# Side-chain changes at the interface of a minibinder and a PadR family regulator

The target is a PadR family transcriptional regulator from Bacillota, possibly represented by a single domain, and the binder is a helical miniprotein of 68 residues.

Target sequence: MNKNYERQLKKGVFEILVLQLLIKEEKYGYQLINELKDKSDGVFTLKEGTLYPILYRLEDDGLVVSRWSIPSGKEVSRKYYAITDEGRATLEALKILWNGFSDKVIEILHE

Starting binder sequence: DDELEDLFRELLAAAEQFDDFDDFMDWLDDYADSSDSDSARALFRRFFNYGGYMDRLYRLFRRRRRAR

Here is the predicted structure of the unmutated complex.
């Protein structure tokens, strides 16, 4: 029961967080999972089955692009994701929306 | 890799039970988590992250949805 409610509570924020993690540099999927876990002290733990639908949707919407790295020496090929200019603009709008939602939720919960 | 190709075919067949990719992937997470062996868990990690298997699965799922 609590696991399902927790999943629903987190559902709306993962797309924003994935875009945010891509602001400074391109990253591959496992890197995104680990960084989100580390930055949130384990509060946000993405599974692959949650991450990949997000990435495909973001790419289909033009907010990220992807490329496969060329194997070099001992390095295996990885699929890297990079935020686009449209993705950056969308992220900014989503941050404003989320902050407004969060403020109102907190006001109601403290009544 | 024969194990990854076998898994791919299994998951593609299972995907036929789903109209929504997100619902299929939620099921896949649970299916992978229910695996009782360390080798099965390692196989799913390889499937998700290497060889383009997730890309192939997504493209075929998406193609079938458009044909409906």
């Amino acid at each position: 029961m609590n696991k399902n409610y927790e999943r629903q509570l987190k559902k709306g924020v993962f797309e924003i967080l994935v875009l945010q993690l891509l602001i400074k540099e391109e990253k591959y999927g496992y890197q995104l999972i680990n960084e989100l876990k580390d930055k949130s002290d384990g509060v946000f733990t993405l599974k692959e089955g949650t991450l990949y639908p997000i990435l495909y949707r973001l790419e289909d919407d033009g907010l990220v692009v992807s490329r496969w790295s060329i194997p070099s020496g001992k390095e295996v090929s990885r699929k890297y994701y990079a935020i686009t200019d449209e993705g950056r603009a969308t992220l900014e709008a989503l941050k404003i929306l989320w902050n407004g939602f969060s403020d109102k939720v907190i006001e109601i919960l403290h009544e | 890799d024969d194990e990854l190709e076998d898994l791919f075919r299994e998951l593609l067949a299972a995907a036929e039970q789903f109209d929504d990719f997100d619902d299929f992937m939620d099921w896949l997470d649970d299916y992978a988590d229910s695996s009782d062996s360390d080798s099965a868990r390692a196989l799913f990690r390889r499937f998700f992250n290497y060889g383009g298997y997730m890309d192939r699965l997504y493209r075929l799922f998406r193609r079938r949805r458009r044909a409906r």

The site centres on a helical stretch of the target that displays G49, Y52, P53 and Y56, with the charged residues K47 and E48 at one end and R57 and D60 at the other. In the starting design, binder helix 2 lies against this stretch, helix 3 meets target E48 and Y52, and helix 4 reaches target Y56, D60, W68 and K79.

All structures and binding outcomes described here are computed predictions, not measurements. Each trial alters the incumbent, meaning the best design so far, and is judged against it.

## 1. F21->M/G52->M/R62->H

The F21->M/G52->M/R62->H variant is predicted to bind far less tightly than the starting design, which remains the incumbent. Binder F21 originally rests on target P53 and Y56, binder G52 grazes target W68, and binder R62 forms a salt bridge with target D60. The variant has no reliable placement on the target. Losing a ring, crowding a loop and weakening a charge pair are all plausible causes, but the trial cannot separate them.

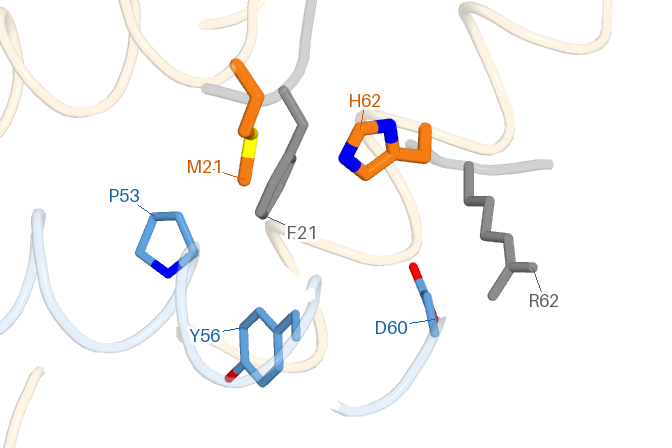
Binder changes F21->M/R62->H near target P53, Y56 and D60, with old side chains in gray, new ones in orange and target residues in blue. Throughout, dashed lines are the polar contacts of just the one model drawn; the text counts only contacts that most of the models share.

## 2. D55->A

The affinity of the D55->A variant is estimated to be far below that of the incumbent. From helix 4, binder D55 hydrogen-bonds to target Y56 and W68 and forms a salt bridge with target K79. Alanine can supply none of these side-chain interactions, and no convincing complex emerges. This suggests that the carboxylate is an anchor of the interface.

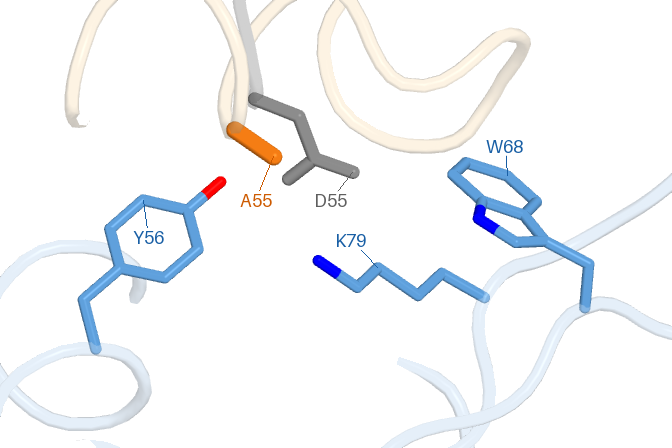
Binder change D55->A beside target Y56, W68 and K79.

## 3. M25->R

With M25->R, affinity is expected to fall sharply. Binder M25, in helix 2, covers target G49 and P53, a patch with no charged side chain. The arginine variant cannot be placed with confidence, perhaps because burying its charge here would strip away water without providing a partner.

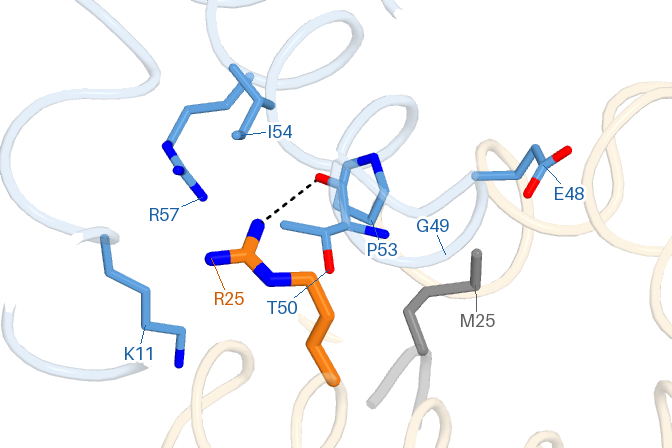
Binder change M25->R among target residues including G49, T50, P53 and R57.

## 4. F48->R

F48->R leaves the binder's predicted hold on the target much looser. Binder F48, in helix 3, lies against target E48 while its backbone hydrogen-bonds to target Y52. Although arginine could in principle pair with the glutamate, the variant finds no dependable binding position. A nearby opposite charge seems a poor substitute for the packing surface of the ring.

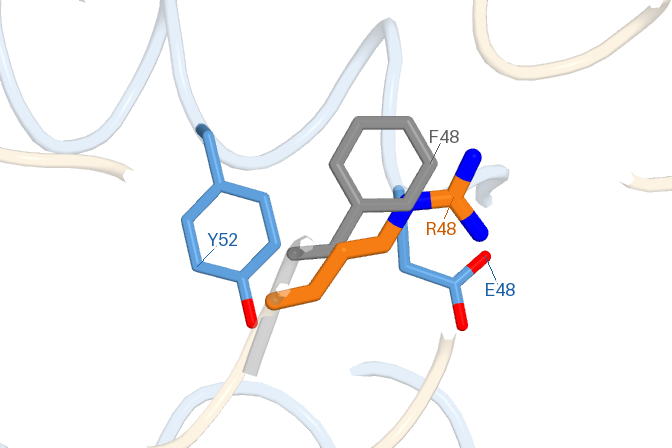
Binder change F48->R next to target E48 and Y52.

## 5. D22->E/D36->R/Y50->E

The expectation for D22->E/D36->R/Y50->E is that binding stays about the same, so the changes are not kept. In helix 2, the longer binder E22 preserves the salt bridge to target R57 and also touches target P53. In the binder's loops, position 36 has no lasting contact before or after, and E50 meets target V76 as the tyrosine did.

Elsewhere, binder D29 loses its hydrogen bond to the backbone of target T50 and sits near the like charge of target E48. Small gains and losses may cancel, or each may matter little.

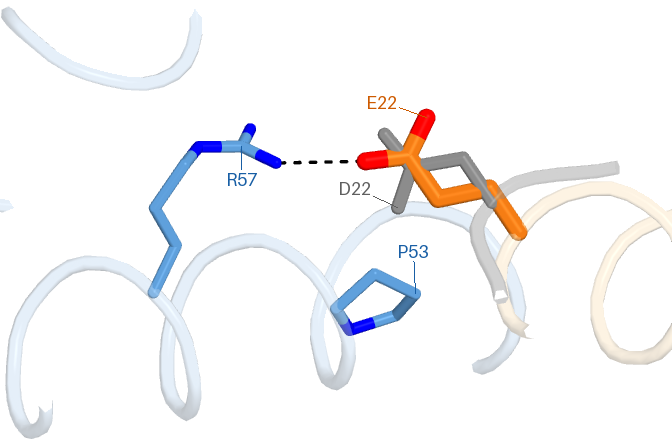
Binder change D22->E with target P53 and R57.

## 6. D33->Q/D55->L/Y58->V

Taken together, D33->Q/D55->L/Y58->V give a variant predicted to bind far less tightly than the incumbent. The changes remove the charges that pair binder D33 with target K47 and binder D55 with target K79, along with the hydroxyl that links binder Y58 to target D60. No trustworthy arrangement of the chains results. Given trial 2, losing D55 could be sufficient, though it is not isolated here.

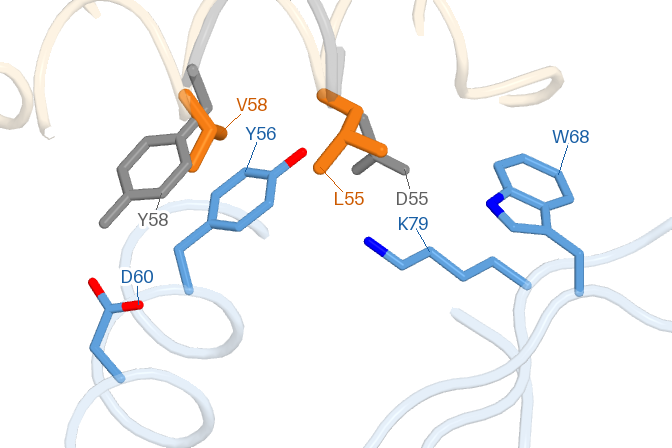
Binder changes D55->L/Y58->V, overlaid on the earlier design's pose, with target Y56, D60, W68 and K79.

## 7. D36->T/F48->Y/Y50->E

The estimated affinity of the D36->T/F48->Y/Y50->E variant is higher than that of the starting design, and it becomes the incumbent. Binder Y48 retains the contact with target E48 and the backbone hydrogen bond to target Y52, and now also packs against that tyrosine. Binder E50 stays on target V76, while binder T36 makes no persistent contact.

Nearby, binder R45 comes to rest on target Y30 and binder D22 on target P53, while binder D29 shifts as in trial 5. Because that neutral trial also contained Y50->E, the new tyrosine is an attractive explanation, but no variant tests F48->Y alone. All three changes are carried forward.

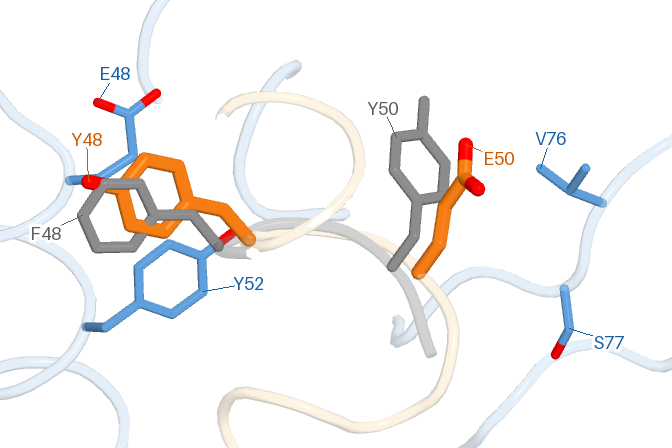
Binder changes F48->Y/Y50->E with target E48, Y52, V76 and S77.

## 8. D55->F

With D55->F, predicted affinity drops steeply. In the new incumbent, binder D55 still hydrogen-bonds to target Y56 and pairs with target K79. Phenylalanine might seem suited to the aromatic surroundings, yet it yields no well-defined complex. Since small and large nonpolar residues both fare badly, the missing polar interactions are a likelier cause than size alone.

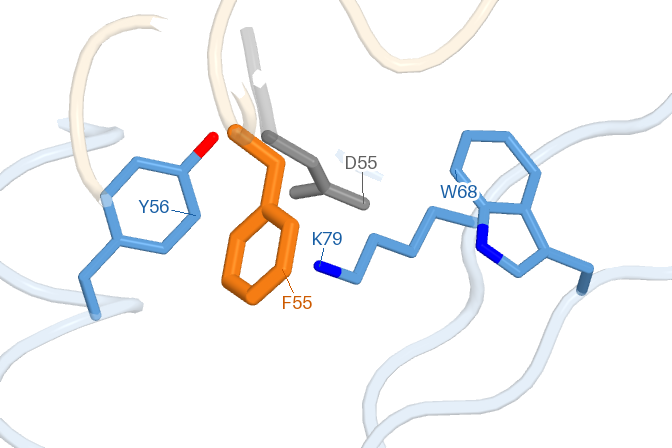
Binder change D55->F beside target Y56, W68 and K79.

## 9. F21->E/D29->Y/D33->Q

F21->E/D29->Y/D33->Q leaves the modelled hold far looser than the incumbent's. Along binder helix 2, a charge replaces the ring on target P53 and Y56, a bulky ring replaces the aspartate bonded to the backbone of target G49, and a neutral amide replaces the partner of target K47. Any of these could be costly, and the variant's position is too uncertain to show which.

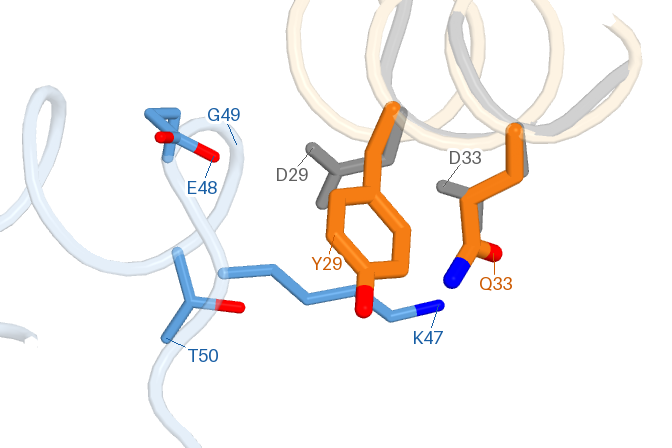
Binder changes D29->Y/D33->Q, superimposed on the earlier design's pose, with target K47, E48, G49 and T50.

## 10. S39->D

The prediction for S39->D is that binding is essentially unchanged, and the serine stays. Neither residue at this position in binder helix 3 keeps in contact with the target, which probably explains why the added charge makes little difference.

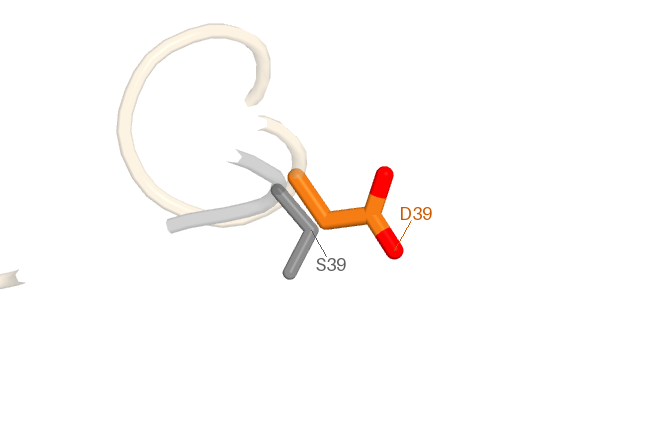
Binder change S39->D, with no target residue near enough to be drawn.

## 11. Y48->R

Taken alone, Y48->R is predicted to make the binder attach far less tightly. The ring that lies against target E48 and Y52 is removed, and no credible bound arrangement remains. The result echoes trial 4: whichever ring it replaces, a flexible, charged side chain appears ill suited to this packing role.

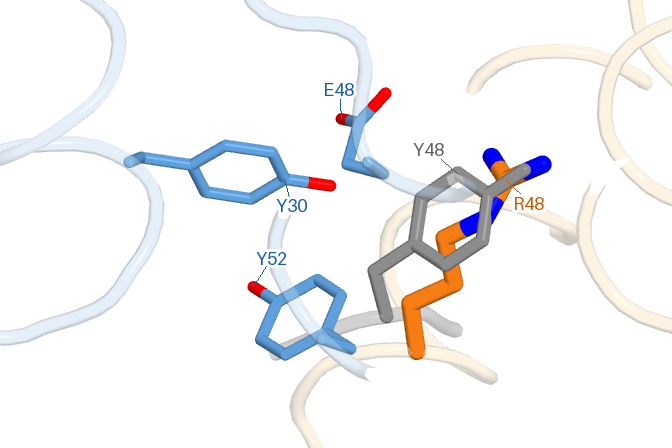
Binder change Y48->R near target Y30, E48 and Y52.

## 12. D22->L/D29->V/D33->S

The D22->L/D29->V/D33->S variant's affinity is estimated to be much lower than the incumbent's. These aspartates of binder helix 2 engage target R57, the backbone of G49, and K47, respectively. Without them the binder has no clear place on the target. The acidic face seems important as a group, although the share of each residue is unresolved.

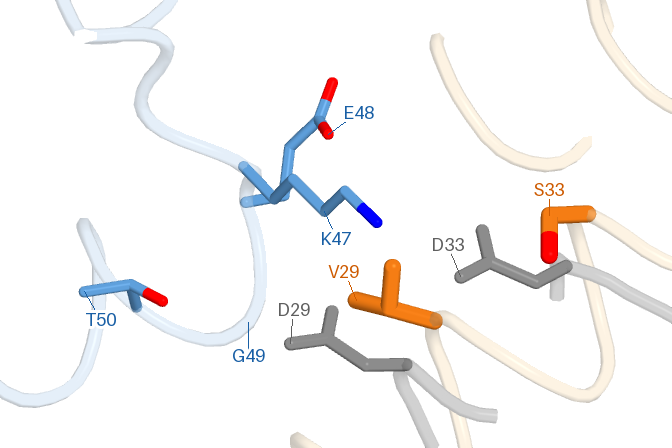
Binder changes D29->V/D33->S with target K47, E48, G49 and T50.

## 13. N49->Y

With N49->Y, affinity is expected to increase, and the variant becomes the incumbent. Binder N49, in helix 3, hydrogen-bonds to target Y52. The tyrosine gives up that bond but spreads across target G29, Y30 and E48 and hydrogen-bonds to the glutamate. Binder M54 also settles against target Y52. The larger side chain probably helps by covering surface that asparagine cannot reach while still offering a polar group.

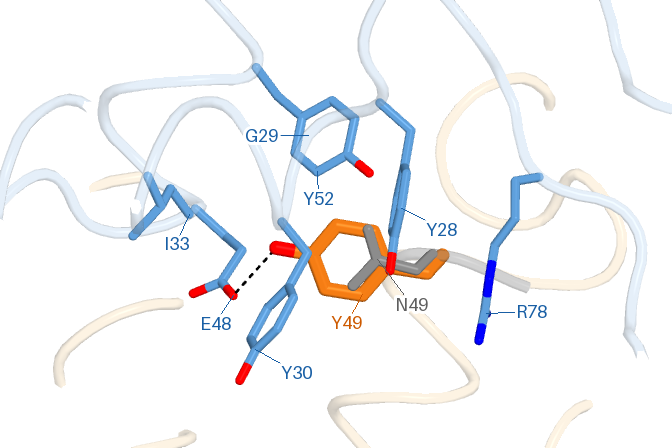
Binder change N49->Y among target residues including G29, Y30, E48 and Y52.

## 14. R45->F

R45->F leaves the predicted hold tighter, and the change is carried forward. Both residues at this position in binder helix 3 lie on target Y30, but phenylalanine presents a rigid ring with no charge to keep solvated. New packing also appears between binder M25 and target Y52, binder Y49 and target Y28, and binder E50 and target R78. The benefit may therefore combine a better local match with a closer fit around it.

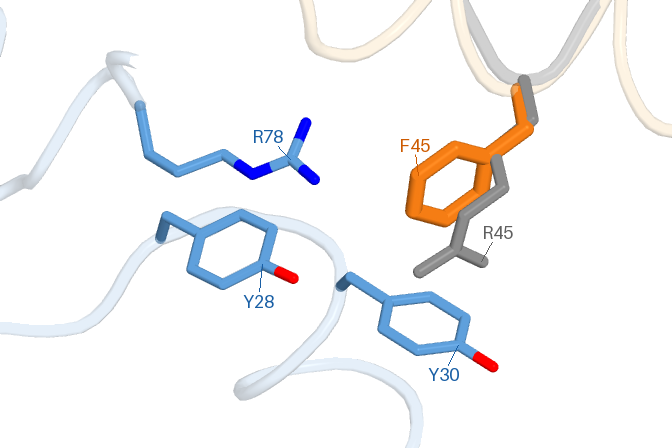
Binder change R45->F with target Y28, Y30 and R78.

## 15. D55->T

The expectation is that D55->T greatly weakens binding. Binder T55 keeps the backbone hydrogen bond to target Y56 but loses the side-chain one, and a hydrogen bond replaces the salt bridge and packing with target K79. Polarity alone thus appears insufficient. Together with the alanine and phenylalanine variants, this points to a need for the charge and geometry of the carboxylate.

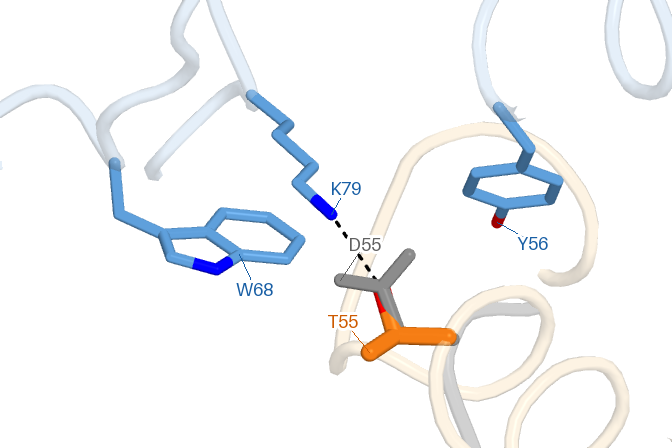
Binder change D55->T beside target Y56, W68 and K79.

## 16. Y48->M

On its own, Y48->M is predicted to bind the target less tightly than the incumbent does. Binder M48 maintains the contact with target E48 and the backbone hydrogen bond to target Y52, but no longer packs against that tyrosine. Binder Y49 and E50 also lose their packing with target Y28 and R78, respectively. Methionine seems to fill the ring's role in part, consistent with a smaller penalty than arginine incurs.

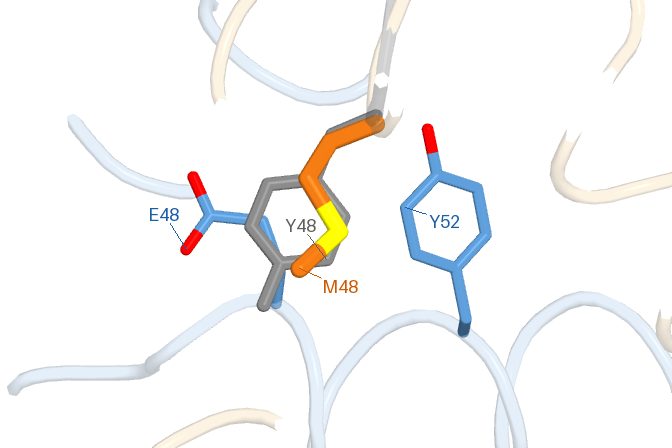
Binder change Y48->M next to target E48 and Y52.

## 17. D26->V

The affinity of the D26->V variant is estimated to be close to that of the incumbent, which is retained. Binder D26 only brushes target G49, and valine makes similarly faint contact with target R7 and G49. This aspartate of helix 2 appears too peripheral for its charge to matter much.

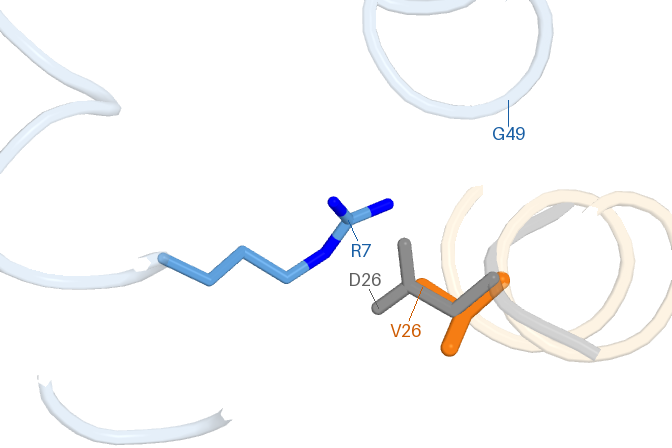
Binder change D26->V near target R7 and G49.

## 18. Y58->V

With Y58->V, affinity is expected to decrease, so the tyrosine stays. Valine in binder helix 4 still touches target Y56 but cannot hydrogen-bond to target D60. Target Y56 also loses its packing with binder F21 and its hydrogen bonds to the backbone of binder M54 and D55. Binder Y58 may therefore help to seat the target ring among its other partners.

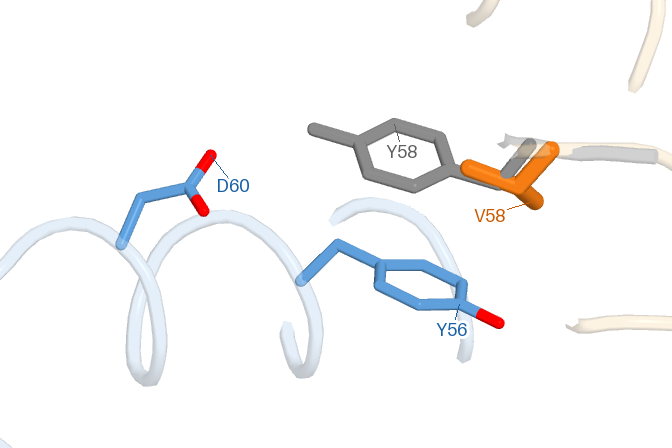
Binder change Y58->V with target Y56 and D60.

## The final design

The best design overall is the incumbent from trial 14, which carries D36->T/R45->F/F48->Y/N49->Y/Y50->E. It is predicted to bind far better than the starting design. Its interface is modelled with confidence and includes a salt bridge between binder E50 and target R78.

Final binder sequence: DDELEDLFRELLAAAEQFDDFDDFMDWLDDYADSSTSDSARALFFRFYYEGGYMDRLYRLFRRRRRAR

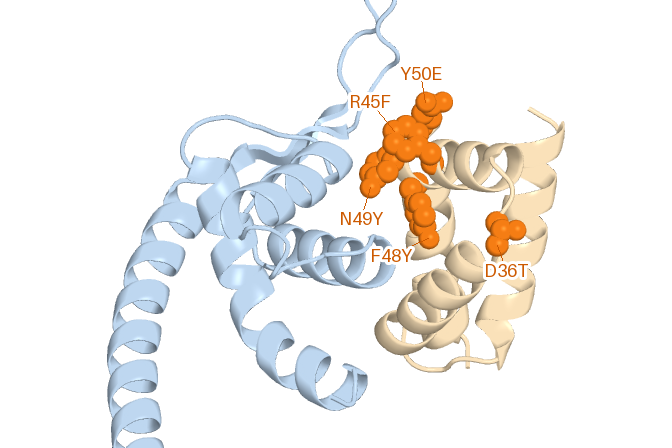
The whole final complex, with the target in pale blue, the binder in pale orange and side chains that differ from the start as orange spheres.

## What the target wants from a binder

Around target Y56, the predictions favor aspartate at binder position 55, paired with target K79, and tyrosine at binder position 58, reaching target D60. On binder helix 2, they favor nonpolar M25 over target G49 and P53. They also support keeping binder F21, R62 and the acidic residues at 22, 29 and 33, although these are altered only in combination.

On binder helix 3, the predictions favor an aromatic cluster: F45 against target Y30, Y48 against target E48 and Y52, and Y49 spanning target Y28 to Y30 while hydrogen-bonding to target E48. Binder positions 26, 36 and 39 make little or no contact and appear to tolerate the changes tried.

The predictions argue against arginine at binder positions 25 and 48, against trading the rings at 48 and 58 for aliphatic side chains, and against stripping helix 2 of its acidic face. Most consistently, they disfavor a neutral residue at position 55, whether small, aromatic or polar.